The OmpH family outer membrane protein from bacteria poses a problem of mixed chemistry. The site considered here is mostly helical, with hydrophobic side chains scattered among lysines, arginines, glutamates and glutamines. A binder has to fit this uneven surface while accommodating charges of both signs. Nothing here is measured in the laboratory, and all structures and binding effects are computational predictions.

The target sequence is: MWLQSNAIPATVSPVFMKKSLSILFALTLAAPIAAFAQGTAKIGTVDMQRAFKEYNKTKEAEVKINDAKNAAKKEYDDRAEAYKRALDEINNLNKQLESPALSADKKTGMAKERDDKIANIKSMEREISDFRQTRERQLQEQLMRMREGIVKEITDVVMEKVKAKSLDFVLDKSGISINGVPVVLYAPDNIDFTNEIIDTLNKPGRATASTASNKKTAASASTTPAARAKP

The starting binder, a nanobody, is: QVQLQESGGGLVQPGGSLRLSCAASGRISSNALVSWFRQAPGKEREFVAVALLGSDVAFYADSVQGRFTVSRDDAKNTVYLQMNSLKPEDTAVYYCAIREGDRSSGDYDYWGQGTQVTVSS

Modelled complex:
């Protein structure tokens, strides 16, 4: 008397579940597999290095940096002239101290004045050195900010063309691998849109986001981001 | 992961010329900031020159202005320092450095090992 329970009244549940699953699986598997097998990727190439070099804003940045460099040089030259005048004062005191007509008290007073001026000269030397180093660093930071703004503008135009052309991938032809060889070993010329990017960037009257894309500092707030309505 | 390799240093007579190279063994931005520094024995490291890759922008320390020129080979991502009218005061180890990031400290991302330049009779 074992209840040899045939522990499978499961015939009701399994049959119903099987029918429902079979229908859903068949529809799902057929559609996705067919879609993947039919696709062809649309690929484009851009020479980002050439786009950077030929963008008019890169040339404008060169002018701006040159102007900042010349202003820094003028400030340095003014400080150097003040230092030269301070040296001349010390030299004049040294010549006066050689006079045999001076009293001992007068010589002591003039030597102290000279020594105080010598200490001031050393302070001026440190200030000139600090000014030069600070301006060199500031010019390098300005270069980096200008570069970052230019790269962003080029990248934004590339993304516009990706959307317009329905591209799946864009490769940078100027990319170099870790092994020192081009990342793009071959691409046919007809998929390259570098000239189109440069033409768009350099189009006369294009001022839409050129200054606004760099603005996050209060002092350099954009002059007005006028043309791109979409935030 | 980027390593910088300077080359072209050596011994030269006063008034002579050398050309230093800075080549990266790895990916660098095609518009990176590349600088040259030098350090003489017992002195602080000093700035020599900077170039913005992908442009004609470069500027120089006053001590080398008119004698040194930065140039580049875009195909190799290599920067050169042409040193003319060399003086004994130019004797130093020369380093290149590359800055690509927007790090707030102003530090350079990669540094080379240096190449010795010696100017003597």

Residues are numbered sequentially along each chain, without an antibody numbering scheme. Each design is built on the current lead, the best so far, and compared with it.

E100Q, in CDR3, appears beneficial to predicted binding. The binder's E100 makes a backbone hydrogen bond to target R147, whereas the neutral glutamine only grazes that arginine. Binder F59 also loses contact with target L143. These losses do not explain the gain, but E100Q becomes the current lead.

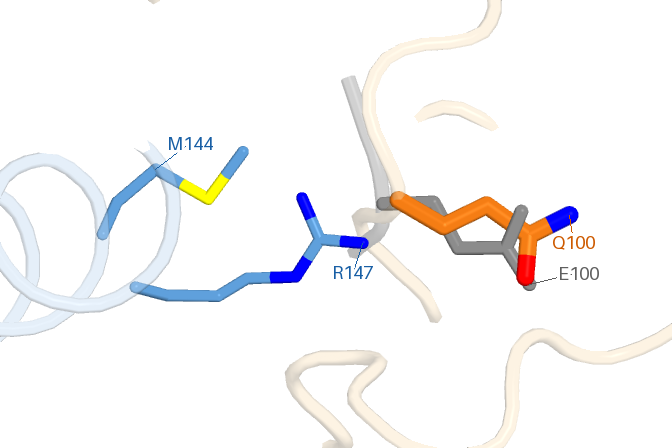
E100Q near target M144 and R147, with the old side chain in gray, the new one in orange and target residues in blue. Throughout, dashed lines are the polar contacts of just the one model drawn; the text goes by what most predictions agree on, which may be fewer bonds.

With L33A, L53H and R99K together, the predicted binding outlook is strongly negative, and no reliable pose emerges. In the lead, CDR1's L33 rests against target L143 and M144, and CDR2's L53 brushes target F52. CDR3's R99 forms a salt bridge with target E141 and lies against M144. Lysine keeps that charge, while alanine gives up most of leucine's hydrophobic surface. That loss is a plausible cause, though the three effects cannot be separated.

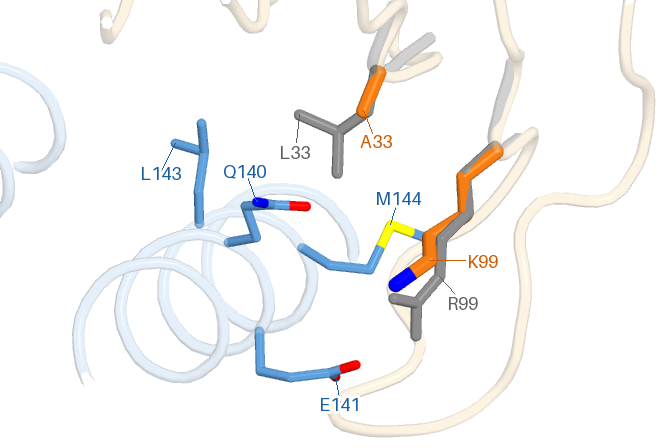
R99K and L33A overlaid on the lead's pose, with target Q140, E141, L143 and M144.

Owing to V57I, in CDR2, the modelled complex strengthens. Valine contacts target E62, I65 and L143. Isoleucine keeps E62 and L143 and exchanges I65 for T58 and A61, so its extra carbon probably fits the helix surface better. Elsewhere, binder E44 gains a hydrogen bond to target Q133, and binder F59 leaves target K69. V57I is carried forward.

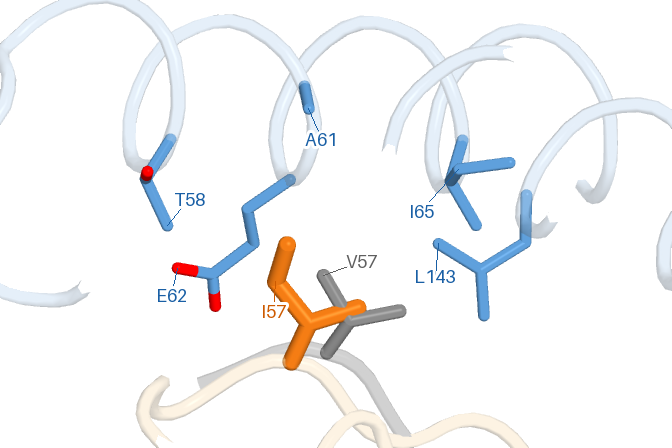
V57I with target T58, A61, E62, I65 and L143.

When introduced together, N31D, S35T and I57K severely impair predicted binding, leaving no dependable pose. In CDR1, N31 normally lies against target F52 and hydrogen-bonds to R147, while S35 hardly reaches target Q140. Binder I57 sits against target A61 and L143, among others. Opposite charges might seem to pair binder D31 with target R147, and binder K57 with target E62, but both would also sit beside hydrophobic groups. Desolvating either could be costly.

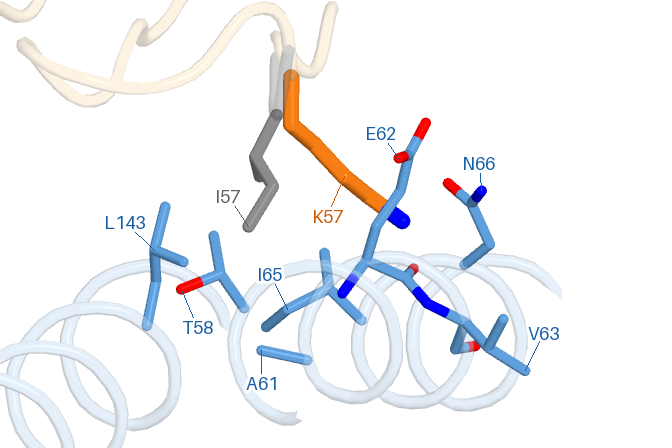
I57K overlaid on the lead's pose, with target residues including T58, A61, E62 and L143.

L33F, in CDR1, appears highly detrimental to predicted binding. The leucine's fit against target L143 and M144 gives way to a model that cannot place the binder with confidence. Phenylalanine is also hydrophobic, so the likely problem is shape: a rigid, flat ring may not fit where a branched chain does.

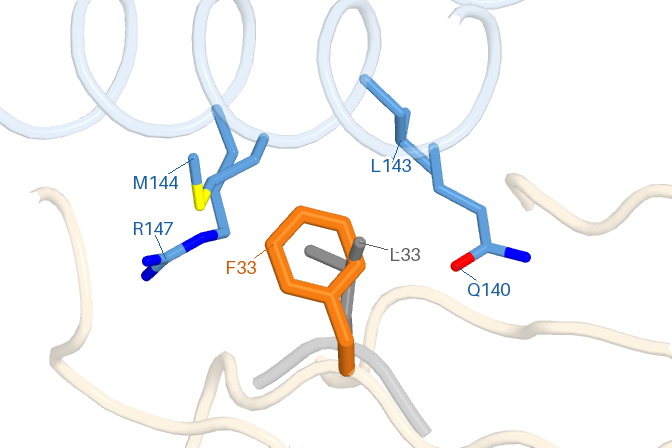
L33F with target Q140, L143, M144 and R147.

For I57T, the computed binding outlook is sharply negative. Isoleucine covers target T58, A61, E62 and L143, while threonine yields no trustworthy pose. Threonine is about the size of valine, which is tolerated here, so the hydroxyl is a likelier culprit than size. This position seems to need a nonpolar side chain.

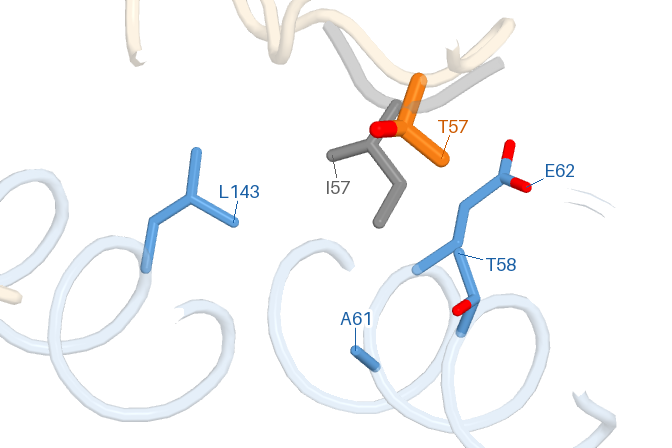
I57T overlaid on the lead's pose, with target T58, A61, E62 and L143.

Owing to L52D, in CDR2, the predicted complex weakens greatly and its pose becomes uncertain. The binder's L52 nestles against the target's F52, L143 and R147. Aspartate could in principle pair with that arginine, but it would also replace a hydrophobic contact with a charge that is probably poorly solvated.

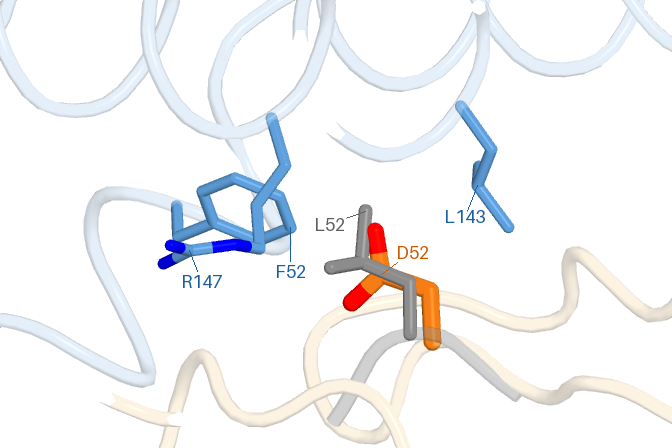
L52D with target F52, L143 and R147.

Introducing S30N, L52R and S105T drastically impairs modelled binding, and no convincing pose results. In the lead, CDR1's S30 touches target Q49, and CDR3's S105 has no lasting contact. Arginine at binder position 52 would bring positive charge beside target R147, F52 and L143. That makes it the main suspect, consistent with the aspartate result, although it is not tested alone.

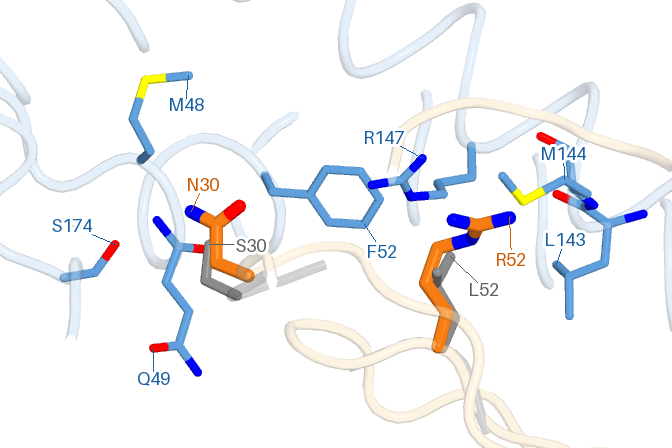
L52R and S30N overlaid on the lead's pose, with target residues including Q49, F52, L143 and R147.

V34A, in CDR1, appears favorable for predicted binding. Neither valine nor alanine keeps steady contact with the target. Binder F59 regains target K69, while hydrogen bonds from binder E44 to target Q133 and from binder Q65 to K69 disappear. The contacts offer no clear explanation, and the effect may be indirect, through how the loop sits. V34A joins the current lead.

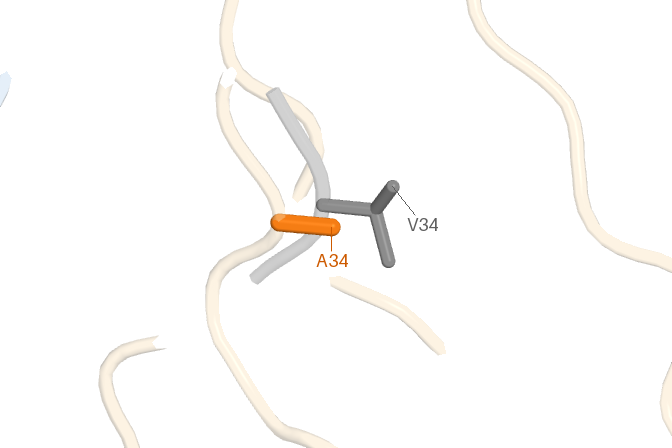
V34A, with no target residue close enough to be drawn.

For V50L, in CDR2, the predicted binding outlook is negative. Valine contacts target L143, and leucine adds Q140. Target K69 also gains hydrogen bonds from the binder's Y60 backbone and Q65. However, binder F47 and F59 both lose their packing against Q140, so leucine may gain its contact by displacing its neighbors. The lead keeps valine.

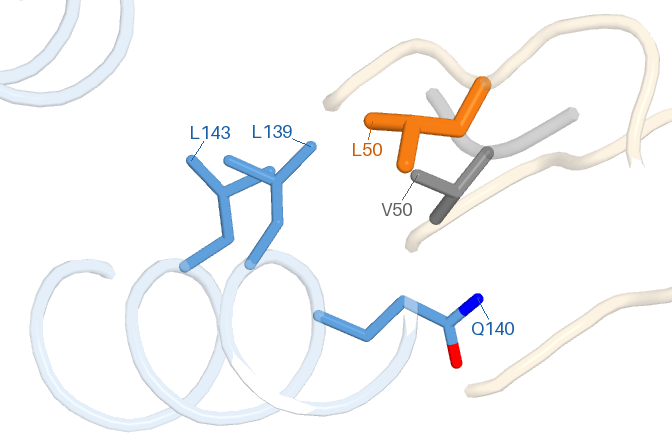
V50L with target L139, Q140 and L143.

Owing to A32D, D56Q and R99I, the modelled complex weakens markedly, with no credible pose. In the lead, CDR1's A32 only skims target R147. CDR2's D56 forms a salt bridge with target K53, though it also sits near the like charge of target E62. Binder R99 pairs with target E141. The design removes both salt bridges and adds a charge to CDR1, and any of these changes could contribute.

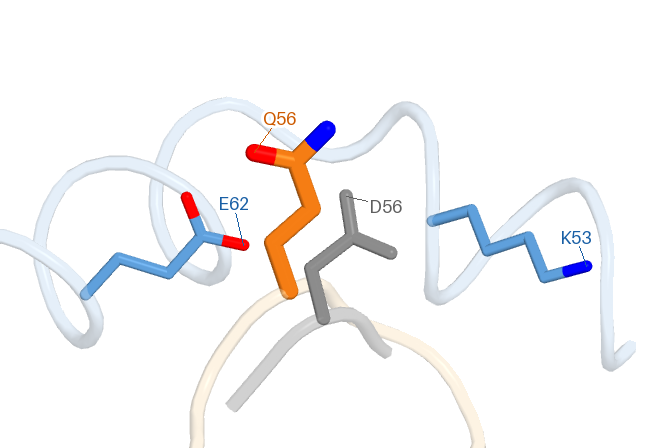
D56Q with target K53 and E62.

When introduced together, G26E, F59L and R99W improve predicted binding. CDR1's position 26 only brushes target I178, before and after. In CDR2, F59 contacts target K69, L139 and Q140, whereas leucine lies against I65 and K69. Tryptophan at binder position 99 gives up the salt bridge to target E141 and spreads across M144, R147 and E148. Its broad ring plausibly suits methionine and the carbon stems of those charged residues.

Elsewhere, binder Q65 regains its hydrogen bond to target K69, and binder N77 and Y108 settle against target I178 and M144, respectively. No single mutation can take the credit, but the E141 salt bridge is evidently dispensable in this combination. All three are carried forward.

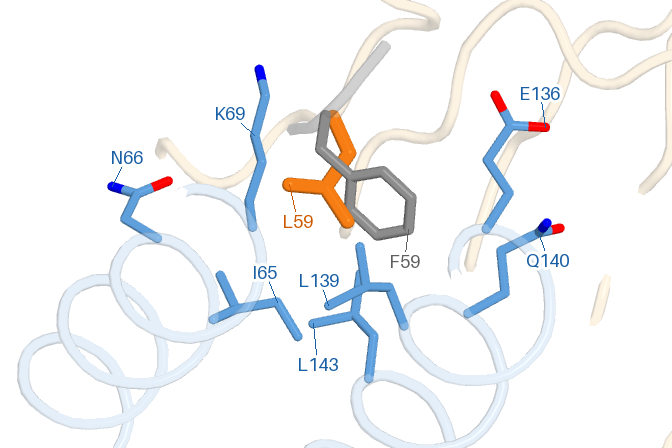
F59L with target residues including I65, K69, L139 and Q140.

L52F, D56S and L59F together appear very damaging to predicted binding, and the pose is unresolved. In the lead, binder L52 contacts target F52 and R147, binder D56 pairs with target K53, and binder L59 rests on target I65 and K69. Earlier leads tolerate phenylalanine at 59, so suspicion falls more on the bulkier ring at 52 or the lost salt bridge.

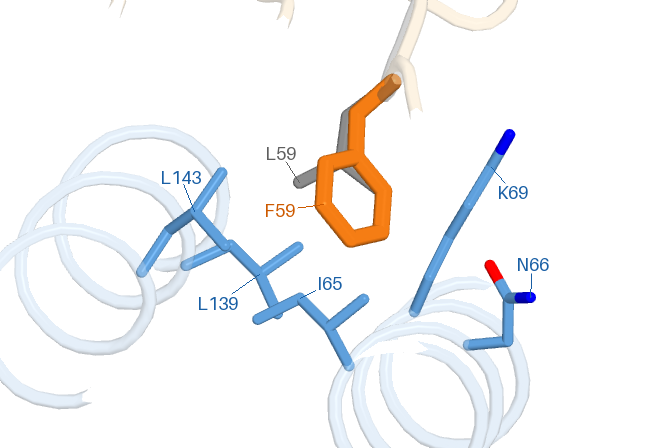
L59F overlaid on the lead's pose, with target I65, N66, K69, L139 and L143.

For V50I, the computed binding outlook is roughly neutral. Valine in this lead only lightly touches target Q140 and L143, while isoleucine packs against both, and binder D62 gains a salt bridge to target K73. In exchange, binder L33 loses its packing on target R147, and binder Y108 on Q140. As with leucine, added bulk here seems to come at other residues' expense. The current lead stands.

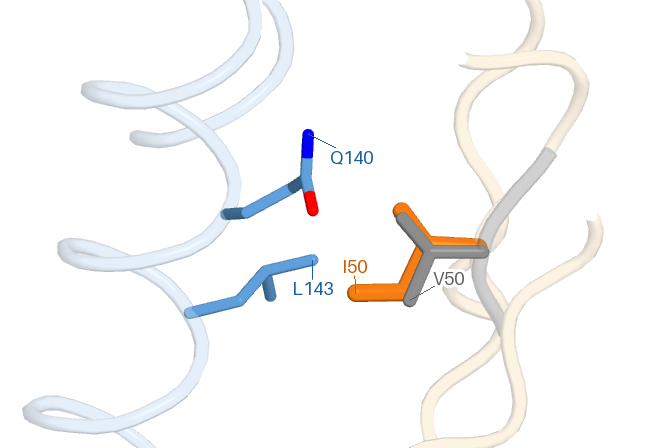
V50I with target Q140 and L143.

Owing to E26R, L33K and G106E, the predicted complex weakens dramatically and has no well-defined pose. Binder E26 and CDR3's G106 make only glancing contact, with target I178 and M144 respectively. Binder L33, however, sits against target L143, M144 and R147. Lysine there would put positive charge beside hydrophobic residues and an arginine, a likely cause, though not an isolated one.

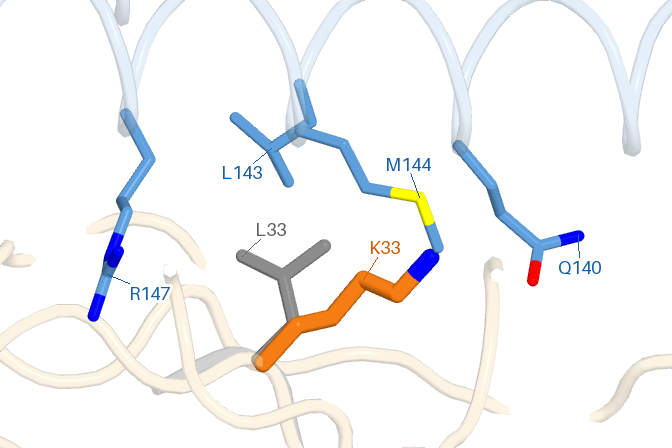
L33K overlaid on the lead's pose, with target Q140, L143, M144 and R147.

The best design overall carries G26E, V34A, V57I, F59L, R99W and E100Q. It is predicted to bind far better than the starting nanobody, and its interface is modelled with confidence.

Its sequence is: QVQLQESGGGLVQPGGSLRLSCAASERISSNALASWFRQAPGKEREFVAVALLGSDIALYADSVQGRFTVSRDDAKNTVYLQMNSLKPEDTAVYYCAIWQGDRSSGDYDYWGQGTQVTVSS

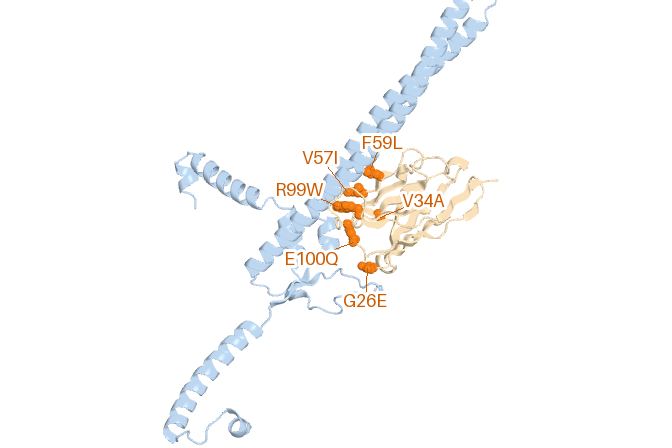
The final complex, with the target in pale blue, the binder in pale orange and side chains that differ from the start as orange spheres.

The predictions favor a closely fitted hydrophobic center over the target's F52, L143, M144 and the stem of R147. On the binder, that means leucine at 33 and 52, and isoleucine at 57 extending to target A61 and E62. Tryptophan at 99 and leucine at 59 are favored as part of a combination. Valine suffices at 50, alanine is preferred at 34, and glutamine outperforms glutamate at 100.

Polar contacts surround this center in the final model. Binder S29 and N31 hydrogen-bond to target R147, and binder Y108 to target Q140. Binder D56 and E46 form salt bridges with target K53 and R132, respectively, although none of these polar contacts is tested alone. The predictions argue against charged or polar groups at binder positions 33, 52 and 57, even with an opposite charge nearby. They also disfavor aromatic bulk at 33, and possibly at 52, and added bulk at 50 that only displaces existing contacts.